Nanobody variants against Vibrio altronate hydrolase

The target is altronate hydrolase from Vibrio, possibly a single domain of it: MASVILLKEDDNVLIACRELRPKEVVAMEGSEQAIEVKQPTPVGFKVARMALKKGTLIIKYGVPIGQCSADVEAGELIHTHNLRSQYIPSHQRGGHVHE

The starting nanobody, numbered sequentially rather than by an antibody scheme: QGQLVESGGGLVQPGGSLRLSCADAGDTSSGHSFAWYRQAPGKERELVAKITLTGYPRYADFVKGRFTISRDNAKSTLYLQMNSLKPEDTAMYYCARQDGSSPETNYWGQGTRVTVSA

Predicted structure:
């Protein structure tokens, strides 16, 4: 079993398949890259697949679930401290097709 | 922020080339997959090319090696190099940021027109 799994090709998060410890280097099966875990990460929790800037939509299993509320590094735990819920009345400016 | 602006369209003779650009003023493009779509008059919008978060390109069958999608994350810009253009490539070309797994969740630019002269 892999230490992390990519649920959908275009997701920008990975899901922990086991408890992950800081400084562990993990890779998906057939992955293009290895990722250094930055914080303790419980099973089932999200880690950033790459560096993500504040305001980026977090895509999990092909679904936007919220936005980064801060810049994050690859391997960083994504949870309520750096993820704001998707349904926020105040969208980022610009013409969105949805939301 | 989040605004997509396409450019580079125009009138070109068959066999010619164009380079389309899509600027993402929101500077969040490094965390999303992107695509180019096109729509000819009277036809449904169709996928032309897609580029994943990690830069892996995919193309519709009709492209047949003529187009190349690329991205420059430092400039938050997506490109479509179109070579060996044919009259059937005439269409409005749209940049799309993929905000989910289906086209319904795409965030669309306004498009740039490509006309390949008869």
């Amino acid at each position: 079993m892999a230490s992390v799994i990519l649920l959908k090709e275009d997701d920008n998060v990975l899901i922990a398949c086991r408890e992950l410890r800081p400084k562990e280097v993990v890779a998906m099966e057939g992955s293009e890259q290895a990722i250094e875990v930055k914080q303790p990460t419980p099973v089932g929790f999200k880690v950033a697949r790459m560096a993500l800037k504040k305001g980026t939509l977090i895509i999990k299993y092909g679904v936007p679930i919220g936005q980064c509320s801060a810049d994050v590094e690859a391997g960083e735990l994504i949870h309520t401290h750096n993820l704001r819920s998707q349904y926020i009345p105040s969208h980022q400016r610009g013409g969105h097709v949805h939301e | 922020q989040g605004q997509l602006v396409e450019s580079g369209g125009g009138l070109v003779q068959p066999g010619g080339s164009l380079r389309l650009s899509c600027a993402d003023a929101g500077d969040t493009s490094s965390g999303h997959s992107f695509a180019w779509y096109r729509q000819a008059p009277g036809k449904e919008r169709e996928l032309v090319a897609k580029i994943t978060l990690t830069g892996y390109p995919r193309y519709a069958d009709f492209v047949k090696g003529r187009f190349t999608i690329s991205r420059d994350n430092a400039k938050s810009t997506l490109y479509l190099q179109m070579n060996s253009l044919k009259p059937e490539d005439t269409a409005m070309y749209y940049c799309a940021r993929q905000d989910g797994s289906s086209p319904e969740t795409n965030y669309w630019g306004q498009g740039t027109r490509v006309t390949v002269s008869a």

All structures and binding outcomes here are computational estimates, and none has been measured.

1. Q: Binder T105, in CDR3, has no consistent contact with the target. What does T105L do?
A: Predicted affinity falls sharply, and the starting design remains the current lead. The candidate cannot be placed reliably on the target, so its contacts are unknown. Trading a small, polar, beta-branched side chain for a larger hydrophobic one may disturb the loop's shape.

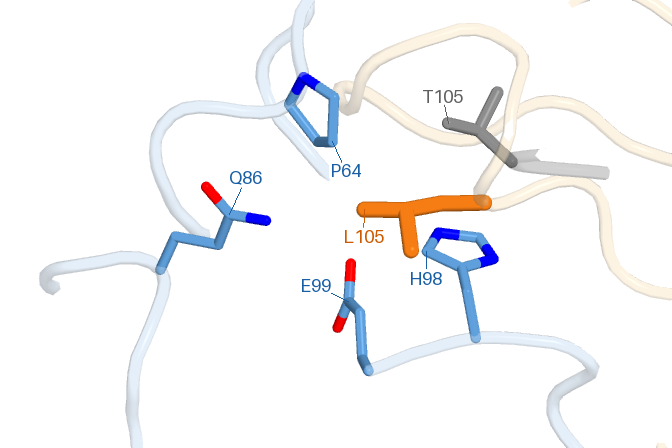
T105L overlaid on the lead's pose near target P64, Q86, H98 and E99, with the old side chain gray, the new one orange and target residues blue. These views use one predicted model apiece and draw its polar contacts as dashes; the discussion ignores those that don't recur across predictions.

2. Q: Binder D99, in CDR3, rests against target L57. How does D99N, which keeps the size but removes the charge, fare?
A: Predicted affinity falls a long way, and no dependable binding pose emerges. The contact with uncharged L57 does not explain why the starting design responds so strongly.

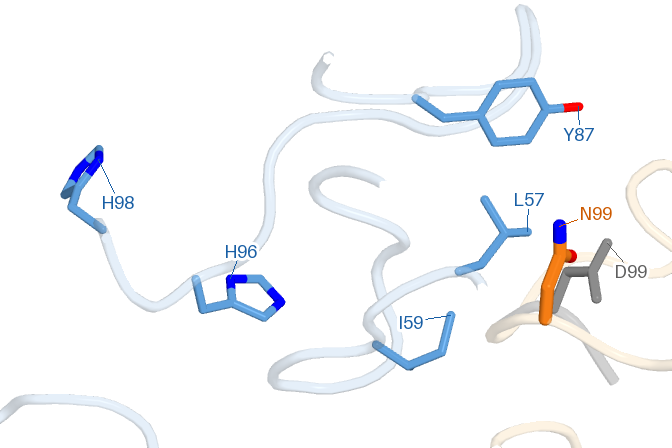
D99N with target L57, I59, Y87, H96 and H98.

3. Q: Binder G31, in CDR1, hydrogen-bonds through its backbone to target N12. What follows from G31N?
A: There is a large fall in predicted affinity, and the candidate's position on the target is uncertain. Glycine takes little room and allows unusual backbone angles, so an asparagine may crowd this close approach or bend the loop away from N12.

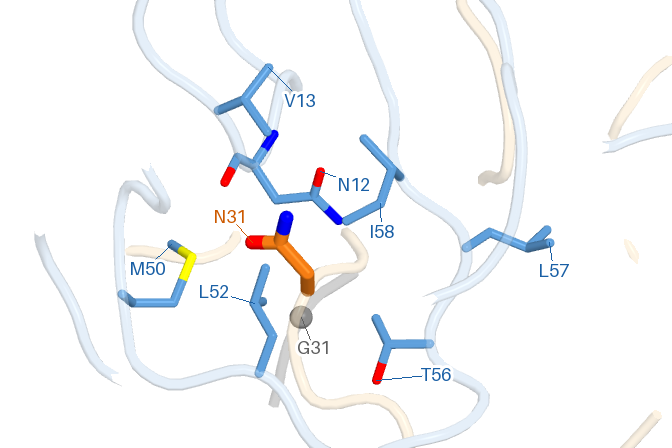
G31N overlaid on the lead's pose, with target residues including N12, M50, T56 and L57.

4. Q: Binder S33, in CDR1, forms a hydrogen bond with target D10. What is the effect of S33G?
A: Predicted affinity falls steeply, with no trustworthy model of the complex. Glycine has no hydroxyl to offer the D10 carboxylate and also makes the backbone more flexible. Either could contribute to the loss.

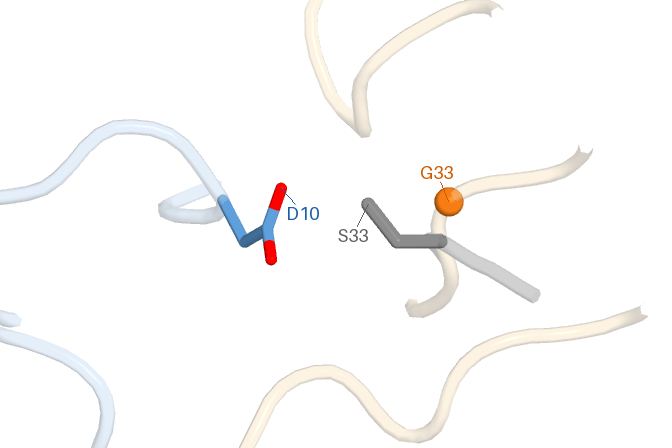
S33G beside target D10.

5. Q: Binder R97, in CDR3, only grazes target L57. How does R97I compare with the lead?
A: Predicted affinity falls far below the lead's, and the binding pose is unresolved. Although isoleucine is chemically a fair partner for leucine, such a faint contact says little here. Arginine may instead matter through its charge or by supporting CDR3.

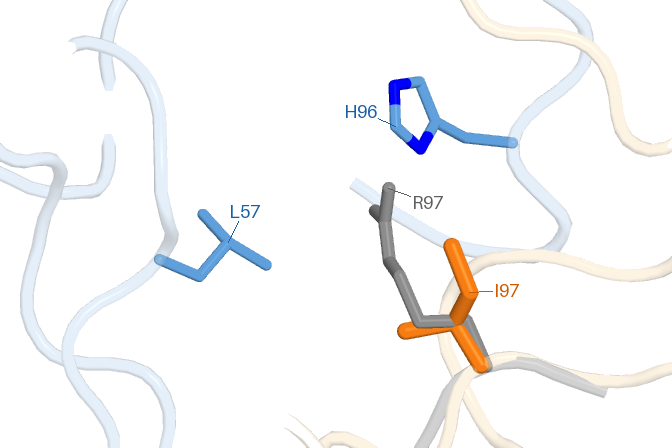
R97I overlaid on the lead's pose near target L57 and H96.

6. Q: Binder K50, in CDR2, forms a salt bridge with target D10. What happens with K50H?
A: The replacement brings a steep fall in predicted affinity and leaves no reliable pose. Histidine is shorter than lysine and mostly uncharged at neutral pH, so it probably lacks both the reach and the charge to pair with D10.

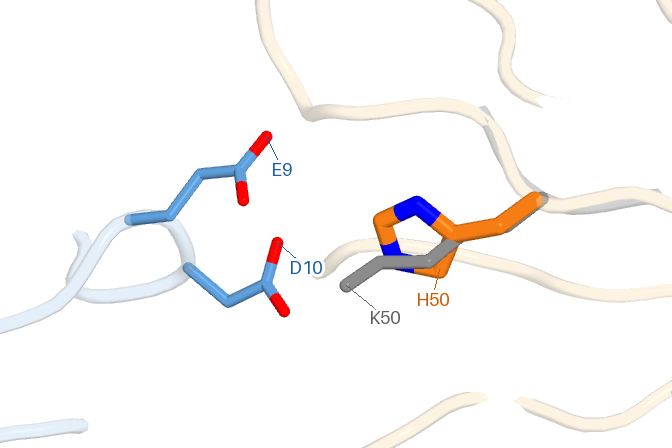
K50H overlaid on the lead's pose near target E9 and D10.

7. Q: Binder Y107, in CDR3, lightly brushes target G94. Where does Y107N leave the design?
A: Predicted affinity falls heavily, so the starting design is still the current lead. The candidate has no well-defined placement on the target. Asparagine replaces a broad aromatic ring with a small amide, but the marginal G94 contact does not account for so large an effect.

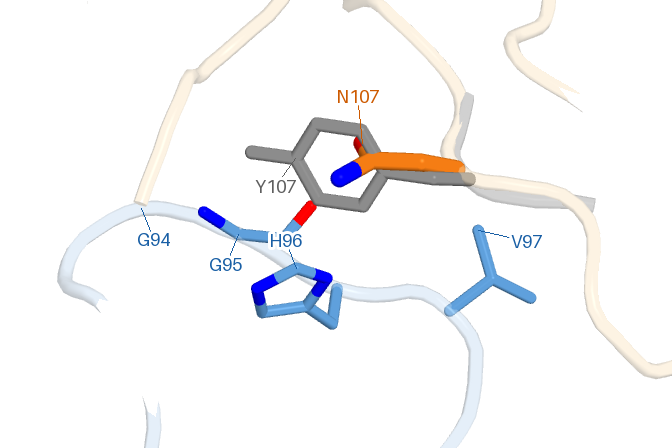
Y107N overlaid on the lead's pose near target G94, G95, H96 and V97.

8. Q: Binder T54, in CDR2, is just within reach of target R49. What does T54D do?
A: Predicted affinity rises, and this candidate becomes the current lead, carrying T54D forward. D54 forms a salt bridge with R49, and binder K50 gains one with target E9. Meanwhile, binder D27 loses its bridge to target K53, and binder H32 stops resting on target T56. The new charge pairs in CDR2 probably outweigh those CDR1 losses.

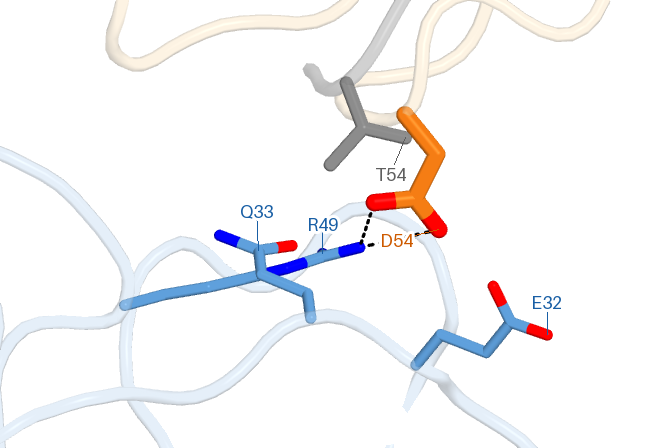
T54D with target E32, Q33 and R49.

9. Q: Binder R58, in CDR2, makes a salt bridge with target E9, while binder E104, in CDR3, skims target Q92. How do R58D and E104N fare together?
A: Predicted affinity falls sharply, and the complex cannot be modelled with confidence. R58D would put a negative charge beside E9, making repulsion a plausible cause. Neither replacement is tried alone, however, so the loss cannot be assigned to one.

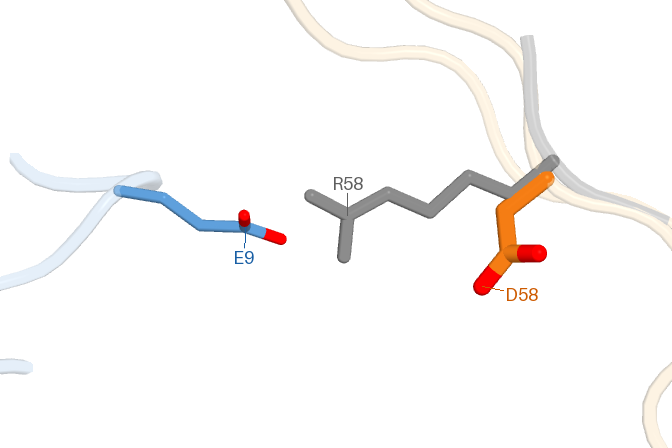
R58D overlaid on the lead's pose beside target E9.

10. Q: In the current lead, binder K50 forms salt bridges with both target E9 and D10. What is the result of K50D?
A: A large fall in predicted affinity follows, with no credible pose. Aspartate would face the acidic pair with a like charge. Together with K50H, this suggests that the position needs a long, positively charged side chain.

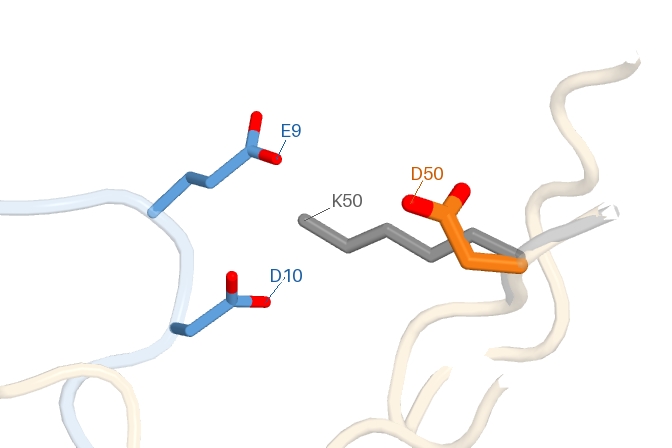
K50D overlaid on the lead's pose near target E9 and D10.

11. Q: Binder D99 still lies against target L57. What does D99N do with T54D present?
A: Predicted affinity holds about steady, and the lead is unchanged. N99 keeps the L57 contact, though binder Q98 loses its hydrogen bond to target D10. The contrast with candidate 2 shows that background matters: the added CDR2 salt bridges may help the complex tolerate this replacement.

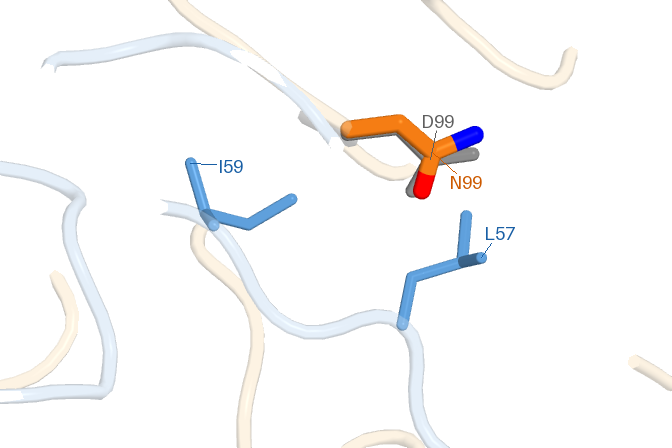
D99N with target L57 and I59.

12. Q: Binder R97 still makes only glancing contact with target L57. What does R97I do with T54D present?
A: Predicted affinity falls steeply again. I97 finds no lasting target contact. Binder T28 loses its packing against target T56, while target D10 loses packing from binder S33 and a hydrogen bond from binder Q98. Binder D27 and H32 regain their contacts with target K53 and T56, respectively. These scattered shifts suggest that R97 helps position the binding loops.

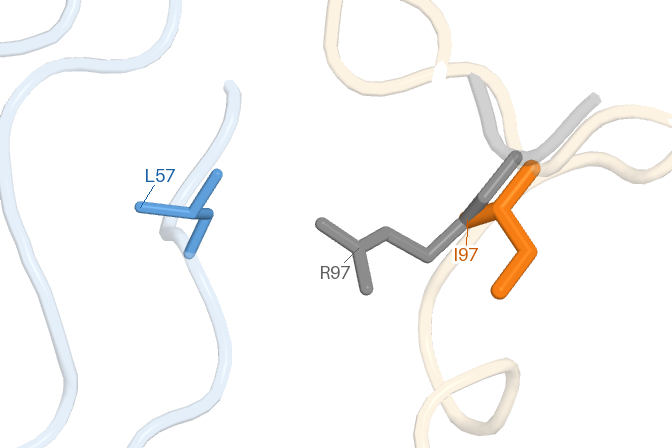
R97I beside target L57.

13. Q: Binder Y107 sits at the edge of contact with target G94. How does Y107S compare with the current lead?
A: Predicted affinity is essentially unchanged, and the replacement is not kept. S107 has no regular target partner, so the ring seems dispensable in this lead. Candidate 7 differs in both side chain and background, and either could explain its different outcome.

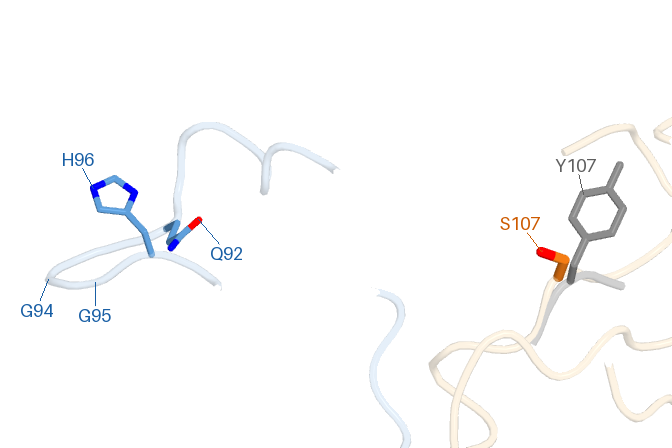
Y107S with target Q92, G94, G95 and H96.

14. Q: Binder Q98, in CDR3, hydrogen-bonds to target D10. What follows from Q98V?
A: Predicted affinity rises, giving a new lead with T54D and Q98V. V98 packs against D10 in place of the hydrogen bond, and binder H32 settles back onto target T56. A compact, beta-branched valine may fit this spot or steady the loop better than a flexible glutamine, enough to offset the lost bond.

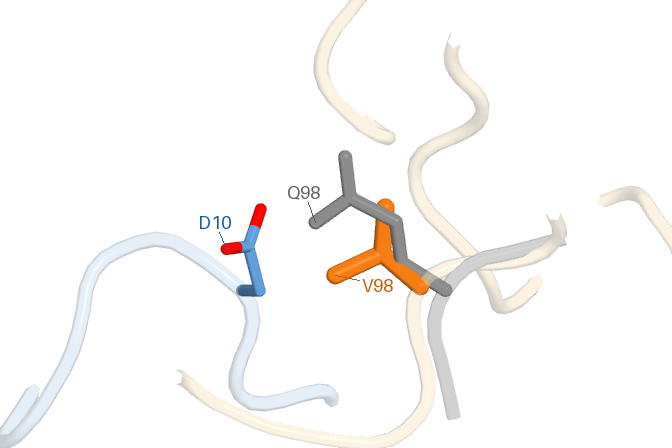
Q98V beside target D10.

15. Q: Binder S29, in CDR1, has no persistent target contact, and binder D99 leans on target L57. What happens when S29F and D99N are combined?
A: The pair brings a rise in predicted affinity, and both replacements join the current lead. F29 makes no stable contact either, and N99 stays against L57, so the contacts do not explain the gain. D99N alone is neutral in candidate 11, but that design lacks Q98V, so neither replacement can take sole credit.

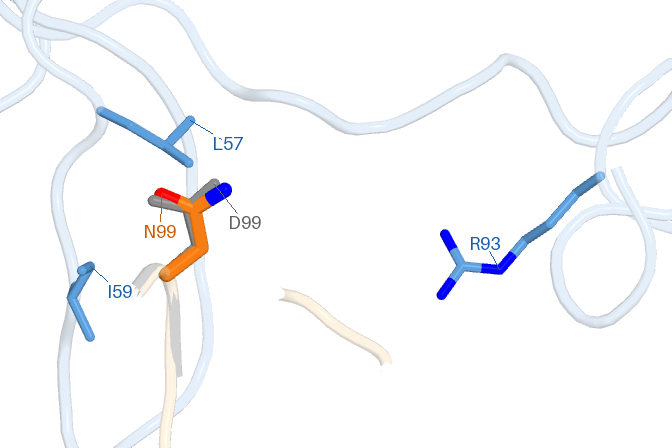
D99N with target L57, I59 and R93.

16. Q: Binder Y56, in CDR2, does not consistently touch the target. What is the effect of Y56K?
A: Predicted affinity stays about level, and the lead keeps Y56. K56 finds no steady partner either, which probably explains why exchanging an aromatic ring for a positive charge matters so little.

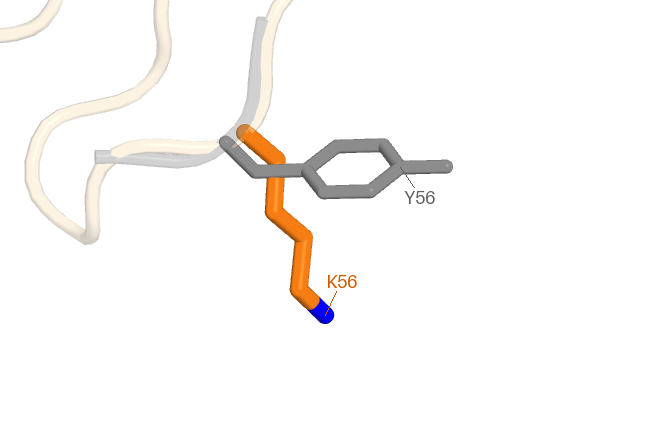
Y56K, with no target residue close enough to be drawn.

The best design overall is candidate 15, which carries S29F, T54D, Q98V and D99N. Its predicted affinity is far above the starting design's, and its interface is modelled with confidence.

Its sequence is: QGQLVESGGGLVQPGGSLRLSCADAGDTFSGHSFAWYRQAPGKERELVAKITLDGYPRYADFVKGRFTISRDNAKSTLYLQMNSLKPEDTAMYYCARVNGSSPETNYWGQGTRVTVSA

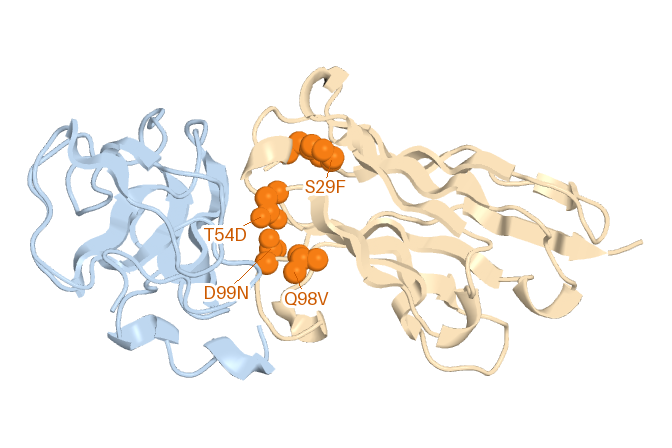
The whole final complex, with the target pale blue, the binder pale orange and the side chains that differ from the start as orange spheres.

Against this target, the predictions favor matched charges in CDR2. Long, positive side chains suit binder positions 50 and 58, where K50 pairs with target E9 and D10, and R58 with E9. An aspartate at binder position 54 complements target R49. Alongside these, the binder's hydrophobic L53 lies against target D10, N12, R49 and M50, although no replacement tests it.

Around target D10 and N12, the predictions favor small binder residues: serine at 33 for its hydrogen bond, glycine at 31 for a close backbone approach, and valine at 98 for packing. On the target's nearby strands, binder T28 and H32 cover T56, binder H32 and N99 meet L57, and binder T105 rests on P64. The backbone of binder S101 hydrogen-bonds to that of target G62.

The predictions argue against removing or reversing the charge of binder K50, and against G31N, S33G and the R58D and E104N pair. They also disfavor R97I and T105L, even though both original residues start with little or no target contact. Binder position 56 tolerates lysine, whereas results at 99 and 107 vary between candidates, so replacements there are best judged in the design that will carry them.